# Nanobody design against RecX

The target is the regulatory protein RecX from an Actinomycetes bacterium, or possibly one domain of it. The site is a largely helical surface with a hydrophobic patch flanked by charged residues.

Target sequence: MDDELAESALATITPEDELVRARALVDRKLISLRCDDREQSARRLVAYLRRRGYGGSIAFTVVSEALDLHDVQMDG

Starting nanobody: QVQLVETGGGLVQPGGSLRLSCTASGFTDSIAFLTWYRQAPGKQRELVAVIGSDGDFTNYTDSVRGRFTISRDNTKNMVYLQMNSLKPEDTAVYYCNVFGSSSWGQGTQVTVSS

The predicted pose of the binder on its target:
């Protein structure tokens, strides 16, 4: 790892930045996902984000948005 | 096949409390999130509460925040909704479900009336 990349990795990552990154990851993953079942898709996308270190709040919000699952408003 | 059985509904006075239970069976994989929904007469089903697989994440719709508490017991494969300070507008059929699923149980009726 270059010293400059290590220094950039020490920069503060905001919750909004995490959300943007998670949405991008899910959008890309969804293109390659070959699954007809909405529950299975939701489970795989959540697992994908959790393997990348994203917490439950971001995973729930982002996957709900991506699969158009109703009535998820996250004020927390 | 996945089956969801809701229990614990009933008739209660405003300000009262109820504890709903849901048994989820037939799952072969880890469940990402468990949810409670409700459907009042003539209305669309709405999300009420959500809980993550190890209980590290919970969230609620605004109208129930501070009054309802979702919890789960993985040793018994159960999810609960503790409902306090019940109001007439909480009257509905309550359903539990697995995140993303389109299969529903019969639900349990909650009626809040003076």

Numbering is sequential along each chain, with no antibody scheme applied. All structures and outcomes here are computed, with effects on binding predicted from modelled interfaces rather than measured. Every mutation is in the nanobody, and each trial is compared with the baseline, the best design so far.

## Trial 1: S102E

Binder Ser102, in CDR3, only grazes target Arg38. S102E outperforms the starting design in silico and becomes the baseline. Glu102 rests against Arg38, probably helped by its longer reach and opposite charge.

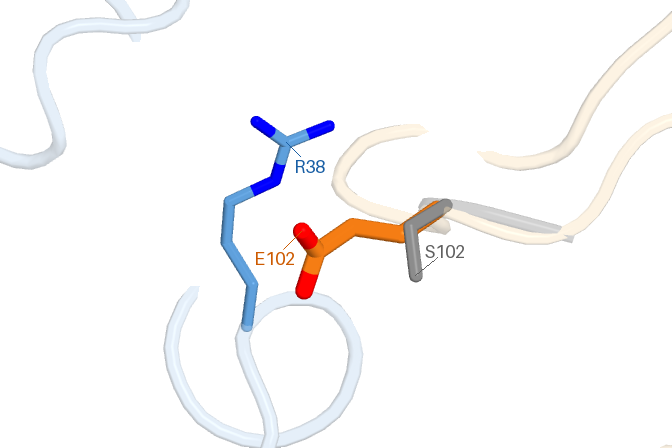
S102E beside target Arg38, with the old side chain gray, the new one orange and the target blue. Throughout, dashed lines are the polar contacts of just the one model drawn; the text follows the consensus of the predictions, so the two can differ.

## Trial 2: G52D

Binder Gly52, in CDR2, has no consistent target contact. G52D performs on par in silico, so the baseline stays. Asp52 forms a salt bridge with target Arg50 while binder Asp56 loses its own, apparently an even exchange.

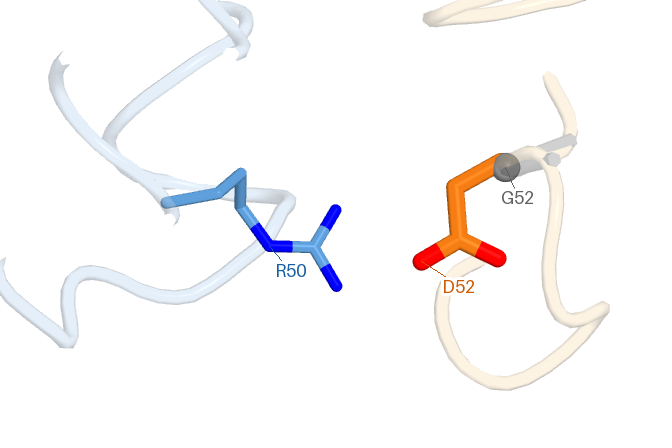
G52D with target Arg50.

## Trial 3: F57E/G100Q/E102D

In CDR2, Phe57 lies against target Gly56, Ser57 and Phe60. In CDR3, Gly100 hydrogen-bonds through its backbone to target Arg38 and Glu39, and Glu102 contacts Arg38. The variant is expected to be a far weaker binder, and no reliable pose emerges. Losing the aromatic ring or crowding the glycine site could each be responsible.

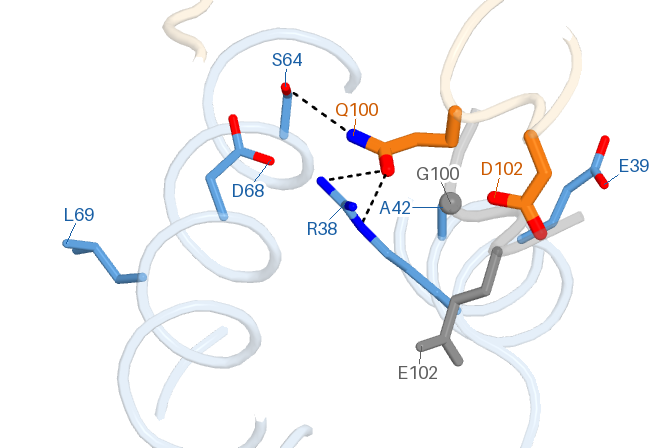
G100Q and E102D near target Arg38, Glu39, Ala42 and Leu69.

## Trial 4: I31D/S101K

Binder Ile31, in CDR1, makes no regular contact, while Ser101 in CDR3 touches target Glu39 and has a backbone hydrogen bond to Arg38. The pair underperforms in silico. Asp31 finds no partner, and Lys101 meets Glu39 without forming a salt bridge. The hydrogen bond disappears, as does binder Ala32's contact with target Val46, and either loss may contribute.

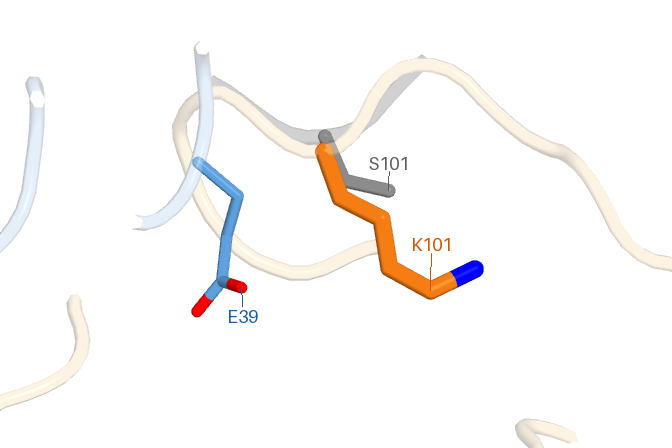
S101K with target Glu39.

## Trial 5: L34M/G52D

Neither Leu34 in CDR1 nor Gly52 in CDR2 holds a contact with RecX. Predicted binding is essentially unchanged, and the baseline stands. Met34 stays off the target, Asp52 only brushes target Arg50, and binder Asp56 again loses its salt bridge.

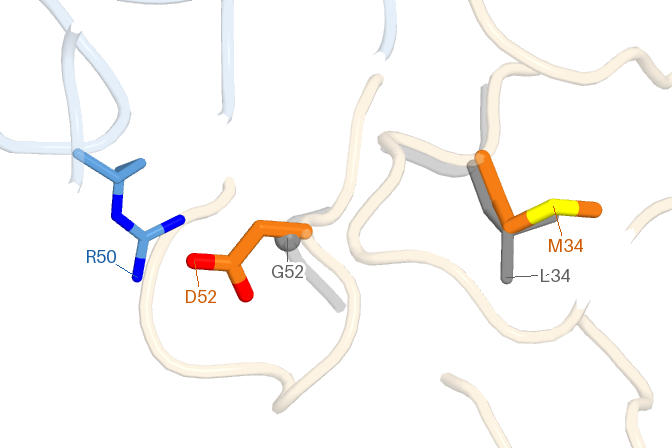
L34M and G52D, with target Arg50.

## Trial 6: I31D/G52D

This trial places acids at binder Ile31 and Gly52, both without stable contacts. The result matches the baseline in silico and is not kept. Asp31 skims target Val46, Ala47 and Arg50, and Asp52 skims Gly56. Binder Ser53 and Asp54 take over Arg50 from Asp56, while Ala32 leaves target Val46, so gains and losses may cancel.

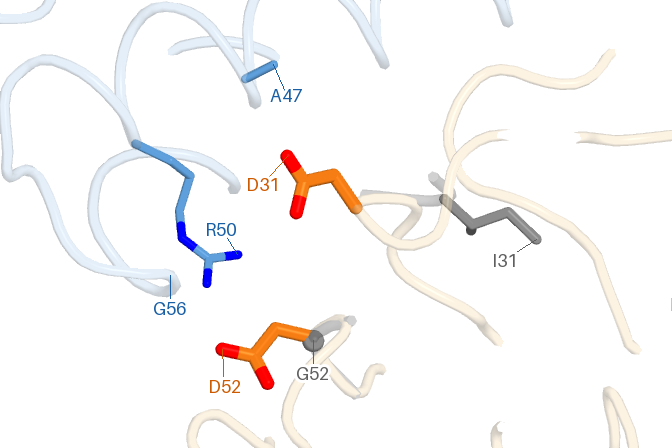
I31D and G52D near target Ala47, Arg50 and Gly56, with the old binder superimposed on the new pose.

## Trial 7: G52D/F57W/S101K

Binder Gly52 has no partner, Phe57 covers target Gly56, Ser57 and Phe60, and Ser101 contacts target Arg38 and Glu39. The variant is expected to bind about as well as the baseline, which remains. Trp57 covers the same patch, and Asp52 replaces Asp56 at target Arg50. Binder Glu102 gains a salt bridge to Arg38, but Gly100 loses its hydrogen bond there and Lys101 hardly reaches Glu39. Binder Asp62 also approaches the like-charged target Asp75. These effects plausibly offset each other.

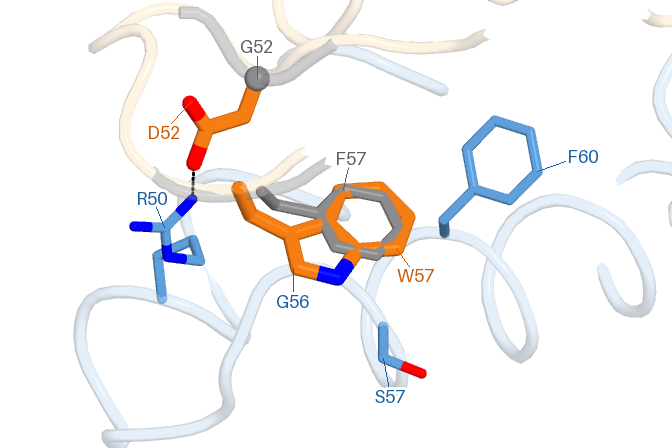
G52D and F57W with target Arg50, Gly56, Ser57 and Phe60.

## Trial 8: D29F/G100N

Binder Asp29, in CDR1, forms a salt bridge with target Arg43, and the Gly100 backbone bonds to target Arg38 and Glu39. This pair underperforms severely in silico and cannot be placed with confidence. A side chain at position 100 may obstruct the close backbone approach, although the two mutations are not separated here.

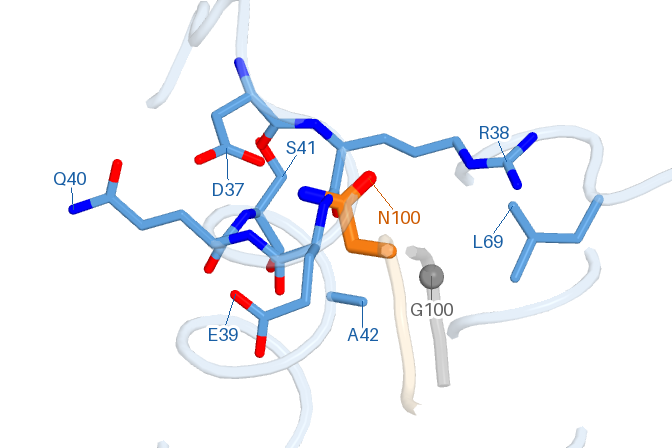
G100N laid onto the earlier pose, near target Arg38, Glu39, Ala42 and Leu69.

## Trial 9: V50M/F57D/F99N

Binder Val50, in CDR2, and Phe57 both touch target Phe60. Phe99, in CDR3, sits among target Ala42, Val46, Phe60, Val63, Ser64 and Leu69. A much weaker binder is expected, with no dependable pose. Replacing both rings with small polar groups probably strips away much of the hydrophobic contact.

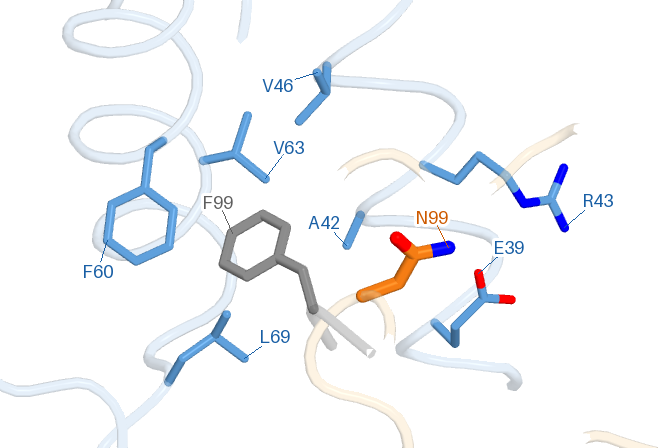
F99N laid onto the earlier pose, among target Ala42, Val46, Phe60, Val63 and Leu69.

## Trial 10: F33Y/V50W/F99V

Binder Phe33, in CDR1, contacts target Val46, Gly56 and Phe60, and both Val50 and Phe99 share Phe60 with it. The variant underperforms by a wide margin in silico, leaving its pose uncertain. The new residues are all largely hydrophobic, which suggests that shape matters too: Val99 may underfill its site, while Trp50 or Tyr33 may crowd theirs.

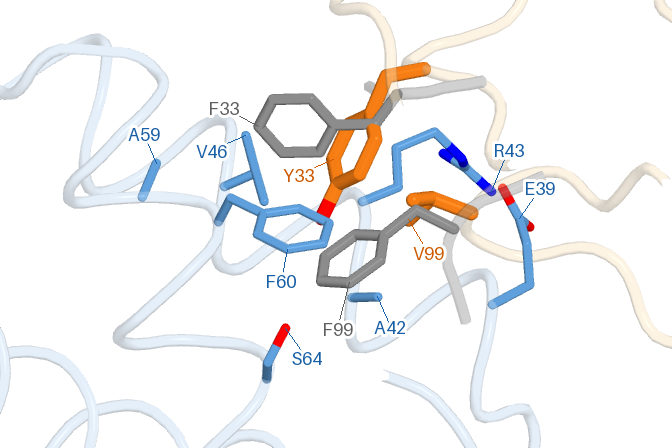
F33Y and F99V laid onto the earlier pose, near target Ala42, Val46, Ala59 and Phe60.

## Trial 11: D29F/I31Y/F57Y

Binder Asp29 pairs with target Arg43, Ile31 is unengaged, and Phe57 lies on target Gly56, Ser57 and Phe60. The combination is expected to be a weaker binder. Phe29 gives up the salt bridge, Tyr31 only grazes Arg43, and Tyr57 no longer reaches Phe60. Binder Ala32 also leaves target Val46. A new salt bridge from binder Asp54 to target Arg50 seems too little to compensate.

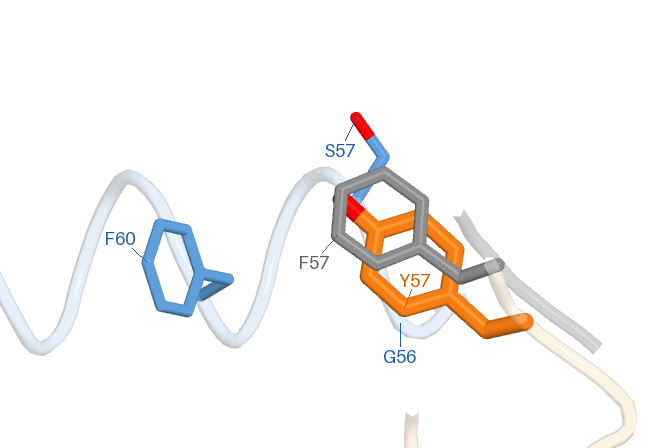
F57Y with target Gly56, Ser57 and Phe60.

## Trial 12: F33L/G100Y

Binder Phe33 rests on target Val46, Gly56 and Phe60, and Gly100 supplies backbone bonds to target Arg38 and Glu39. In silico the variant underperforms drastically, with no trustworthy pose. Leucine offers less surface than phenylalanine, and tyrosine may not fit where glycine does. Either could explain the result.

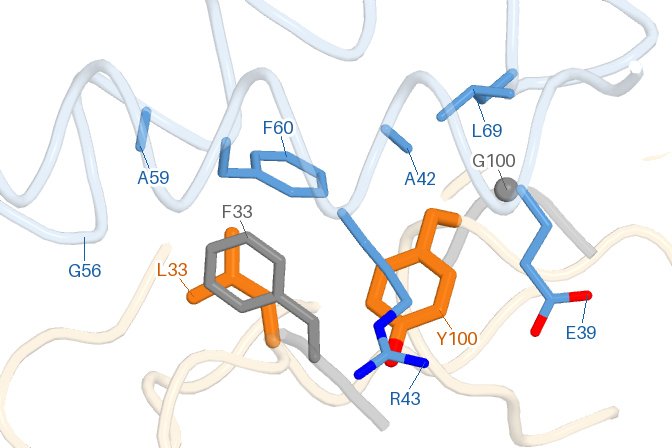
F33L and G100Y near target Glu39, Ala42, Gly56 and Phe60.

## Trial 13: I31D/G52D/F57W

Binder Ile31 and Gly52 lack steady partners, while Phe57 covers target Gly56, Ser57 and Phe60. The variant outperforms the baseline in silico, and all three mutations carry forward. Asp31 lies against target Arg43, Asp52 takes the Arg50 salt bridge from binder Asp56, and Trp57 keeps the ring's contacts. Binder Ala32 and Tyr37 lose target Val46 and Val72, respectively.

Only F57W distinguishes this design from trial 6, so the larger ring appears to help alongside these two acids. Trial 7 shows that it does not guarantee a gain in other combinations.

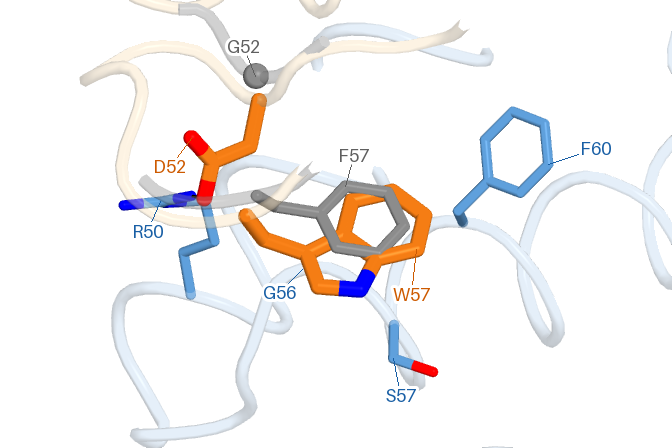
G52D and F57W with target Arg50, Gly56, Ser57 and Phe60.

## Trial 14: V50P/D52P/S53K

Within CDR2, Val50 touches target Phe60, Asp52 pairs with target Arg50, and Ser53 brushes that arginine. The variant is expected to be a far weaker binder, and its placement is unresolved. Two prolines may distort CDR2, while the mutations also remove an acid and add a positive charge near Arg50.

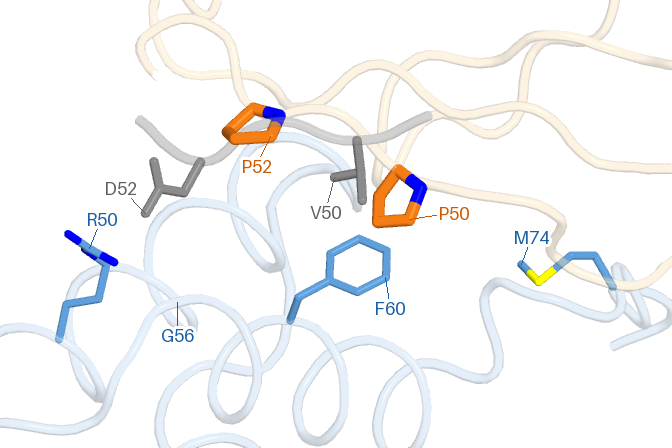
V50P and D52P near target Arg50, Gly56, Phe60 and Met74.

## Trial 15: W57N

Binder Trp57 spans target Gly56, Ser57 and Phe60. W57N alone underperforms heavily in silico and leaves no credible pose. The small target residues probably expose a flat surface beside Phe60 that a broad ring can cover and asparagine cannot.

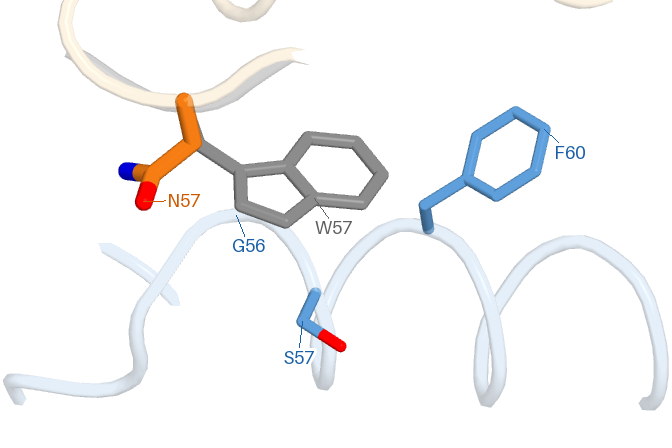
W57N laid onto the earlier pose, with target Gly56, Ser57 and Phe60.

## Trial 16: D29F/L34M

In the current baseline, neither Asp29 nor Leu34 of CDR1 maintains a target contact. The pair is expected to make a stronger binder and becomes the baseline. Neither new side chain engages RecX, so direct contacts do not explain the gain.

CDR1 may instead settle differently: binder Phe27 and Ala32 now meet target Arg43, and Asp31 reaches target Ala47, although binder Leu47 leaves target Phe60. Unlike in trials 8 and 11, Asp29 has no salt bridge to lose.

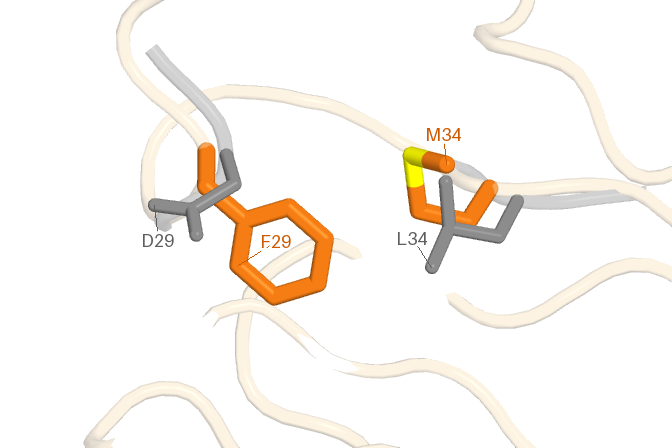
D29F and L34M, with no target residue close enough to draw.

## Trial 17: F27Y

Binder Phe27, in CDR1, lies against target Arg43. F27Y underperforms in silico, so phenylalanine stays. Tyr27 hydrogen-bonds to target Glu39 and Arg43, and binder Leu47 regains target Phe60. However, binder Val2, Asp31 and Ala32 lose their contacts with target Glu39, Ala47 and Arg43, respectively. Satisfying the hydroxyl may pull the loop out of a better fit.

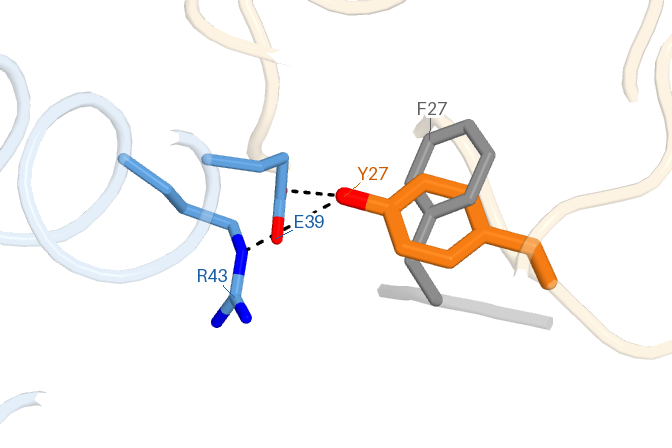
F27Y with target Glu39 and Arg43, with the old binder superimposed on the new pose.

## The final design

The best design comes from trial 16 and carries D29F/I31D/L34M/G52D/F57W/S102E. It far outperforms the start in silico, and its interface is predicted with confidence.

Final sequence: QVQLVETGGGLVQPGGSLRLSCTASGFTFSDAFMTWYRQAPGKQRELVAVIDSDGDWTNYTDSVRGRFTISRDNTKNMVYLQMNSLKPEDTAVYYCNVFGSESWGQGTQVTVSS

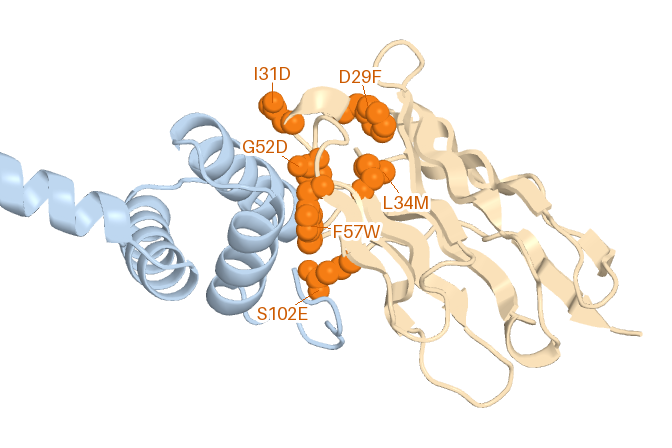
The final complex, with RecX pale blue, the nanobody pale orange and the mutated side chains as orange spheres.

## What RecX wants from a binder

The predictions favor a hydrophobic center around target Val46 and Phe60, covered by binder Phe33, Val50, Trp57 and Phe99. The need for a ring is clearest at position 57, where tryptophan serves best in the combinations tried. Positions 33, 50 and 99 are mutated only alongside others, always with large predicted losses.

Around this center, the predictions favor acids facing the target's arginines: Glu102 at Arg38, Asp31 at Arg43, and Asp52 and Asp54 at Arg50. Only Glu102 shows a gain on its own, and merely exchanging partners for Arg50 brings none. Binder Phe27 is preferred to tyrosine against Arg43, and Gly100 is worth keeping for its close backbone approach to Arg38.

The models argue against small polar residues at the aromatic positions, side chains at position 100, prolines in CDR2, and new hydrogen bonds that come at the expense of neighboring contacts.